Scientist: The site on ribosomal RNA large subunit methyltransferase E is largely helical, with arginines, glutamates and glutamines surrounding a few aromatic rings. How does a 79-residue minibinder satisfy such mixed charges while finding nonpolar surface to bury?

The target sequence is MARYERKDAFHQRAKREGFRSRAAYKLQEMQGAHRVLRAGQRVVDLGCWPGGWLQVAAAEVGSAGRVVGVDLAKVDPPLELANVFALVGDLTEGPVQKEILERLGGPADVLLSDAAPKLTGVRATDRAREEALLEAIETAAPALLATGGSLLVKLLDCPEAQAFQERVRGRVASVRVLKPRASRKGTTERYLLGRGWKG

The starting binder is NLEDEIYDFLYAQYVPLWLLFLEASDLEEEGKDEEKYKETKAEFEKRFDIFEKDYKKYGKDIEQIQHAYKMAKAMKEAL

Co-folded model of the target and the binder:
């Protein structure tokens, strides 16, 4: 009884002080292997809820950098990090994109997205939802991402994501497809890392 | 440059700590393999000691590594 209660208290404290989602560990792993983020950078996180990637990005860019996230869902409780701002909004809307740029102080050096559609189990529906999400990101990138910048975007296993990857390959100097070990077993997700955005 | 090399060196030690912490947390939540939990915790502690020593020697002035060390200490206290 007392042993269980002490262990629970330590676990609750560690979870409160830890990242908000397992997704954060995926970004940390990719950061260690590929150095996606650097001190002082401006970072946008598209589909940022519940905030795990915001926490990682904030720590990596440091006090000289800045992170802005956007999601339809509110990041709650607030992260209370001086270099992070999380917007509630639709990333496809011009006013939302303008506010992102204003809060960043300019175009992003890095565009992040760990966003995925809610899967229904109906293949055609899920592919259409993935396509729409990736098209939204693709359309927003020219407004948000600086020339020379990098992007890191979650891809699901479908032809529409492959087509998105091929289009991005033409817009960047290099691409790499990543599969972090921190991903849950049985997932088919991958991450497209593009460097040297052409504009 | 030297700061980038120190960052890469220490971050390479830090990432495995998170992976071990995640594994230990999963094992504890499942509650099925106390021996594997203890082994995972022991490996975490061994790697943490190396990371802490190298952090104190090389990493104290790097903001990103200061954050990594704070998180690693919280993970150790939780296990």

Colleague: Its first helix lies along the site, pairing acids with target arginines, while its third helix adds contacts alongside. All structures and binding effects here are computed predictions, not measurements.

Scientist: Binder K38, in helix 2, makes no lasting target contact. What would you expect from K38E?

Colleague: Expect roughly unchanged binding, so the start remains the working design. E38 also stays clear of the target, probably explaining why charge reversal matters little.

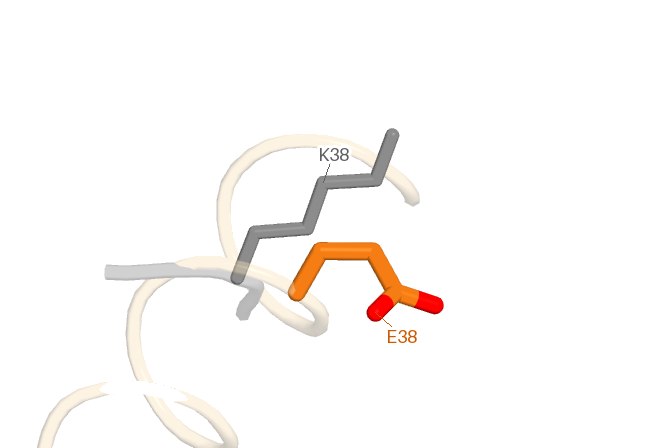
K38E has no target residue near enough to draw; close-ups show old side chains in gray, new ones in orange and target residues in blue. Dashes in these pictures mark polar contacts in a single prediction; some don't hold up in repeat predictions, and the text doesn't count them.

Scientist: Binder loop residue K32 has no steady partner, and M71 in helix 3 touches target G18. True or false: K32E+M71W would outperform the working design.

Colleague: True, it is predicted to bind better, and both mutations carry forward. E32 remains free, while W71 rests against target F19, Q28 and A59. Binder F21 and M75 gain contact with target Y25, though binder D4 loses its salt bridge to target R38. The broad indole plausibly covers this patch better.

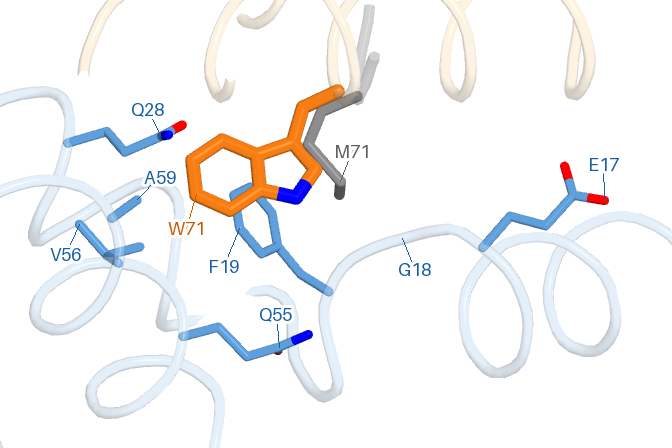
M71W is shown with target residues including G18, F19, Q28 and A59.

Scientist: Should I prioritize W71M, giving up that ring against target F19, Q28 and A59?

Colleague: No, predicted binding falls. M71 reaches only F19, and binder F21 and M75 leave target Y25. Because E32 stays, this variant isolates the benefit of tryptophan, which is kept.

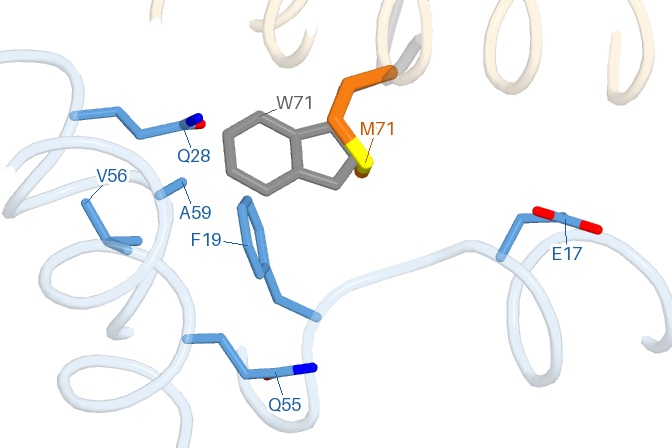
W71M is shown with target residues including F19, Q28 and A59.

Scientist: In helix 1, V15 currently has no steady contact, and S25 touches target F10. Explain briefly how V15Y+S25T changes binding.

Colleague: It erodes predicted binding and is set aside. Y15 meets target E29 and G32, and T25 keeps F10, but binder M75 loses target Y25. Added bulk may shift the fit, though neither mutation can be singled out.

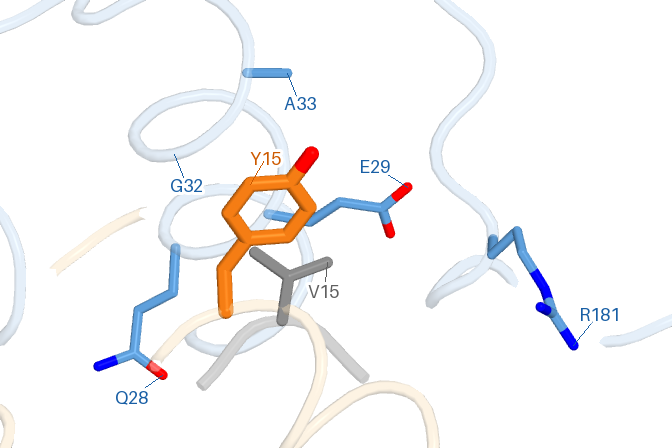
V15Y is shown with target residues including Q28, E29 and G32.

Scientist: Binder L19 touches target R181, and binder A74 touches target E17. How does L19H+A74N fare against the working design?

Colleague: It fares better in the prediction and becomes the working design. Both positions keep their partners. Binder A78 gains target R13, while F21 and M75 lose target Y25 and L22 loses target A182. Polar side chains may suit these charged neighbours, but the contacts don't clearly explain the gain.

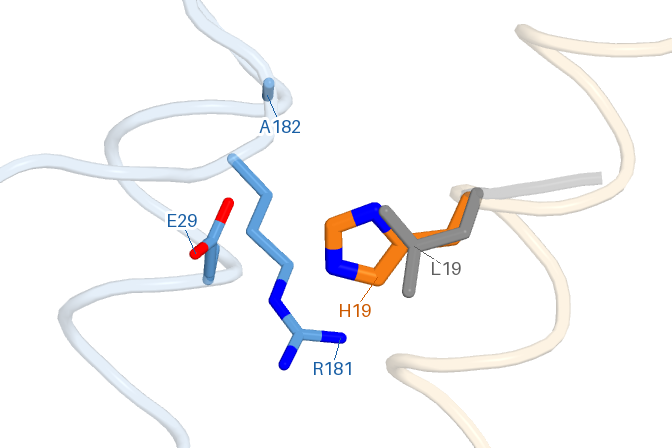
L19H is shown with target E29, R181 and A182.

Scientist: Binder D4 forms a salt bridge with target R35. Binder Y11 lies against target Q31 and G32 and hydrogen-bonds to E60. Would D4E+Y11M bind any differently?

Colleague: Yes, far more weakly, as modelled, so it is dropped. E4 only grazes R35, and M11 hardly reaches G32 and E60. The longer acid may fit poorly, and methionine cannot replace tyrosine's hydroxyl.

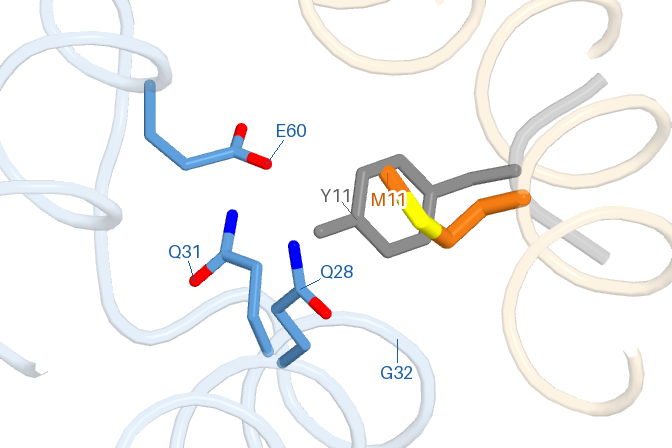
Y11M is shown with target Q28, Q31, G32 and E60.

Scientist: Binder D26 pairs with target R22. Binder E63 touches target G62 and hydrogen-bonds to S63, including its backbone. What would you expect from D26W+E63Q?

Colleague: Expect much weaker binding, so neither is kept. The variant has no reliable placement on the target, leaving its contacts unknown. Removing two acids may loosen separate anchors at once.

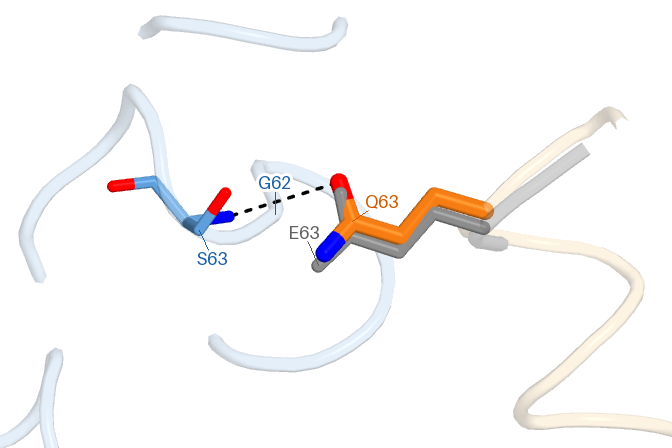
E63Q is shown with target G62 and S63.

Scientist: Binder Y7 hydrogen-bonds to target Q31 and E60 and leans on R35, while D26 pairs with target R22. True or false: Y7V+D26G would outperform the working design.

Colleague: False, it is predicted to underperform by far, and its docking is uncertain. Valine cannot supply those hydrogen bonds, while glycine removes a charge and may destabilize the helix. Either could contribute.

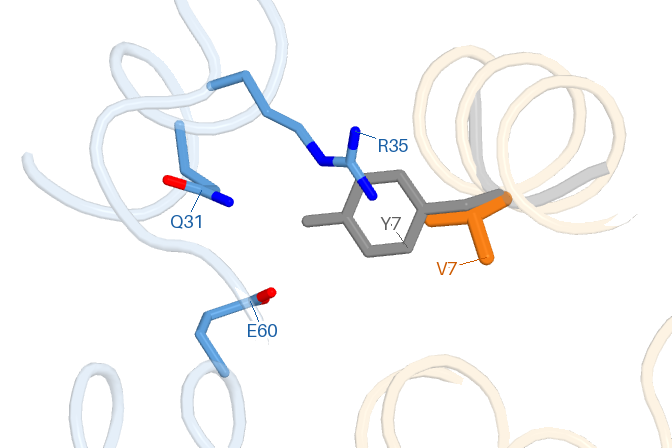
Y7V, laid onto the earlier design's pose, is shown with target Q31, R35 and E60.

Scientist: Should I prioritize Y11H+D26Q? It replaces the tyrosine on target Q31, G32 and E60, and the acid on target R22.

Colleague: No, predicted binding falls sharply. H11 merely brushes target Q28, Q31, G32 and E60, and Q26 has no steady partner. Polarity alone seems insufficient: histidine is shorter than tyrosine, and glutamine is uncharged.

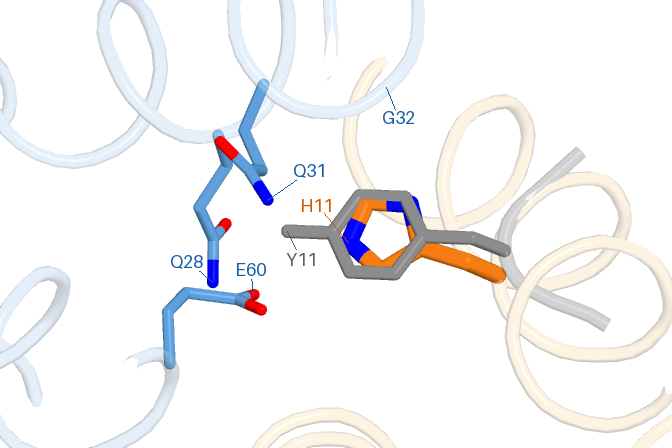
Y11H is shown with target Q28, Q31, G32 and E60.

Scientist: Binder N74 rests against target E17. Explain briefly how N74M changes binding.

Colleague: It leaves predicted binding about as is, so N74 stays. M74 still touches E17, although contacts elsewhere with target Q31, R181 and R13 lapse. Position 74 apparently doesn't require a polar side chain.

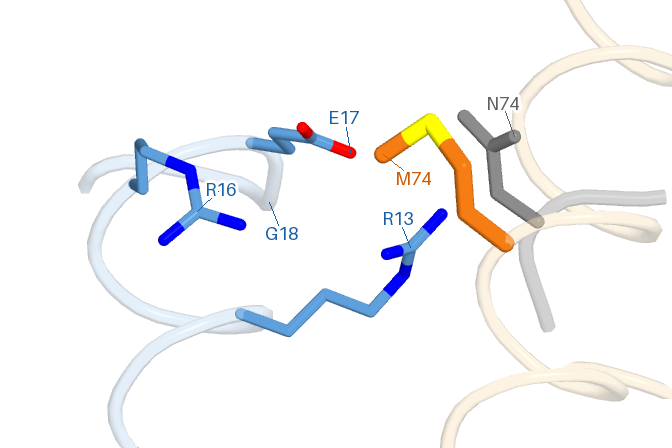
N74M is shown with target R13, R16, E17 and G18.

Scientist: Binder E63 holds target G62 and S63, and W71 covers target F19, Q28 and A59. How does E63Q+W71Y fare?

Colleague: It is predicted to fare far worse, despite new hydrogen bonds elsewhere. Q63 keeps only the bond to the S63 backbone, and Y71 keeps only F19. The smaller ring echoes methionine's reduced coverage, but the lost charge may matter too.

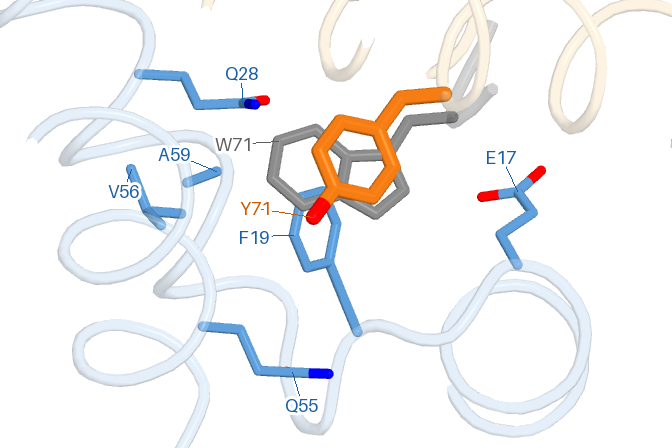
W71Y is shown with target residues including F19, Q28 and A59.

Scientist: Binder L22 touches target Y25, and E63 meets target G62 and S63. Would L22G+E63T bind any differently?

Colleague: Yes, far more weakly by prediction, with no dependable bound arrangement. Glycine removes a nonpolar side chain, and threonine may be too short to reach the target loop. Their effects cannot be separated.

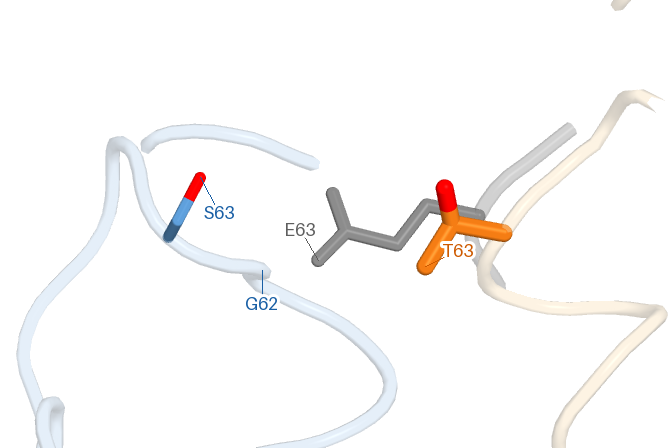
E63T is shown with target G62 and S63.

Scientist: What would you expect from D4N+Y11N, replacing the acid on target R35 and the ring on target Q31, G32 and E60?

Colleague: Expect much weaker binding, so the working design stands. No trustworthy placement emerges. Both variants changing this pair suffer, suggesting that aspartate at 4, tyrosine at 11, or both are important.

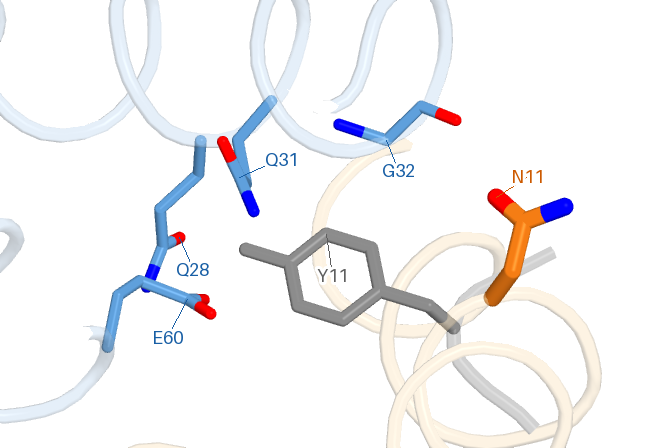
Y11N is shown with target Q28, Q31, G32 and E60.

Scientist: Binder W18, midway along helix 1, contacts target Y25, Q28, E29 and A182. True or false: W18I would outperform the working design.

Colleague: True, by a large predicted margin, and it becomes the working design. I18 keeps only Y25 and Q28, but its neighbours gain: H19 hydrogen-bonds to target E29, F21 meets target Y25, and L22 meets target A182. The smaller side chain probably lets the helix settle more snugly.

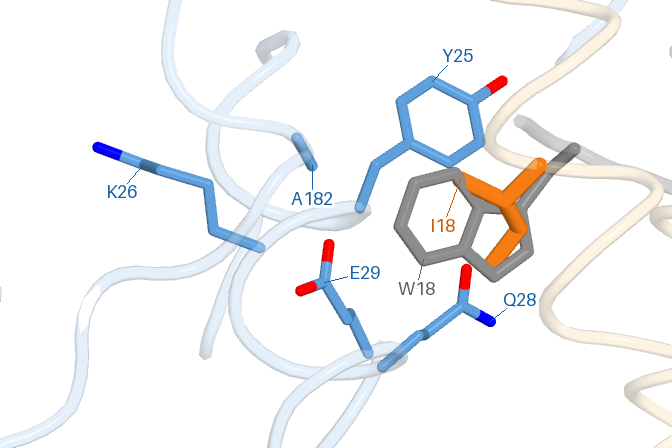
W18I is shown with target Y25, K26, Q28, E29 and A182.

Scientist: Binder L22 now sits among target R22, Y25 and A182. Should I prioritize L22Y?

Colleague: No, predicted binding drops steeply, so leucine stays. Y22 retains only A182. Its long, rigid side chain probably cannot fit the space leucine occupies.

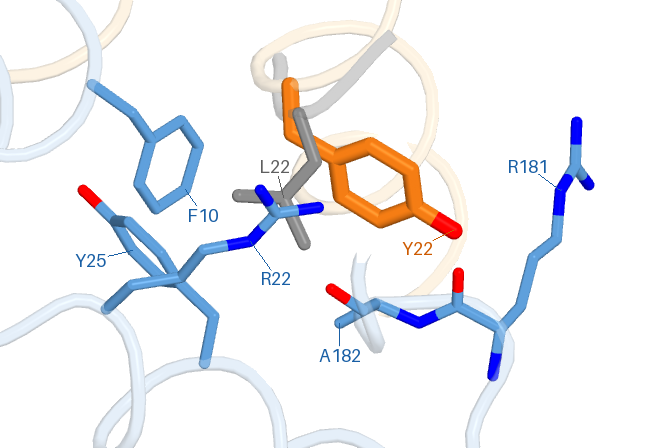
L22Y is shown with target residues including R22, Y25 and A182.

Scientist: Binder H19 touches target E29 and R181, hydrogen-bonding to E29. Explain briefly how H19Y changes binding.

Colleague: It leaves modelled binding essentially as is, and H19 remains. Y19 makes the same contacts, suggesting that either ring can supply a suitable hydrogen-bond donor.

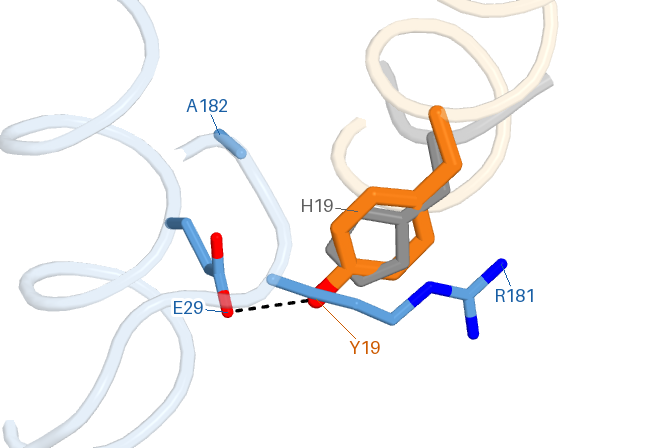
H19Y is shown with target E29, R181 and A182.

Scientist: Binder Y7 bonds to target Q31 and E60 and rests on R35, while V15 now touches target E29. How does Y7H+V15Y fare?

Colleague: It fares far worse in the prediction. H7 touches target G32 and R35, bonding to the G32 backbone instead, and Y15 meets target Q28 and G32. Binder Y11 loses target Q31 and its bond to E60, and H19 loses its bond to target E29. Histidine's shorter reach, crowding at 15, or both may disrupt the network.

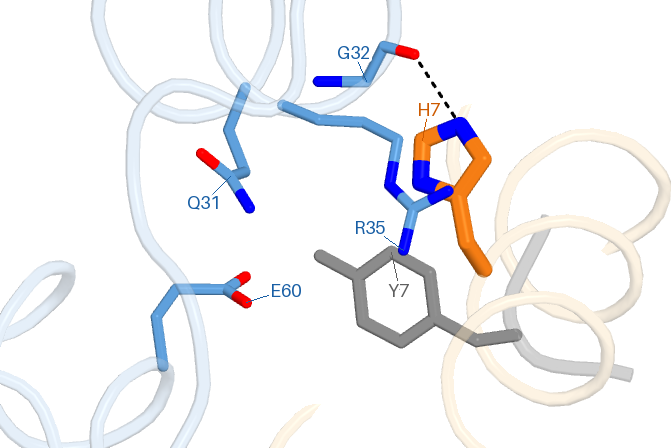
Y7H is shown with target Q31, G32, R35 and E60.

Scientist: Which design comes out best overall?

Colleague: The one carrying W18I+L19H+K32E+M71W+A74N, predicted to bind far better than the start, with a confidently modelled interface.

Its sequence is NLEDEIYDFLYAQYVPLIHLFLEASDLEEEGEDEEKYKETKAEFEKRFDIFEKDYKKYGKDIEQIQHAYKWAKNMKEAL

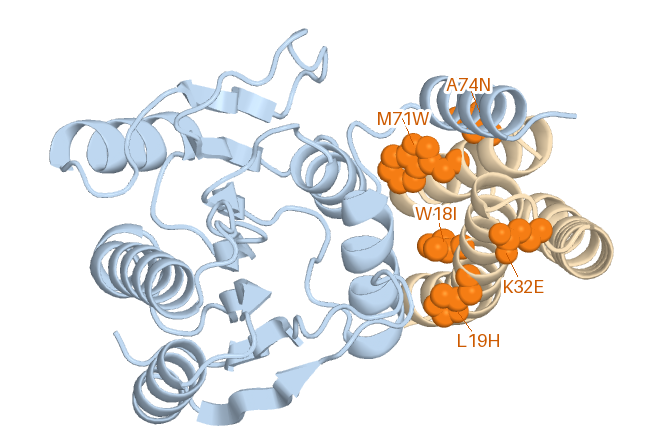
The final complex shows the target in pale blue and the binder in pale orange, with side chains that differ from the start as orange spheres.

Scientist: So what does this target want from a binder?

Colleague: The predictions favor side chains sized to each patch. Single mutations give the clearest evidence: tryptophan at binder position 71 against target F19, Q28 and A59, and compact isoleucine at 18 and leucine at 22 around target Y25. Position 19 accepts histidine or tyrosine beside target E29, and 74 accepts asparagine or methionine.

They also favor keeping the polar anchors, though that evidence comes from paired mutations: binder Y7 and Y11 around target Q31 and E60, D4 and D26 facing target R35 and R22, and E63 at the target's G62–S63 loop. They argue against shortening or neutralizing those anchors, shrinking 71, or placing bulky rings at 18, 22 and possibly 15.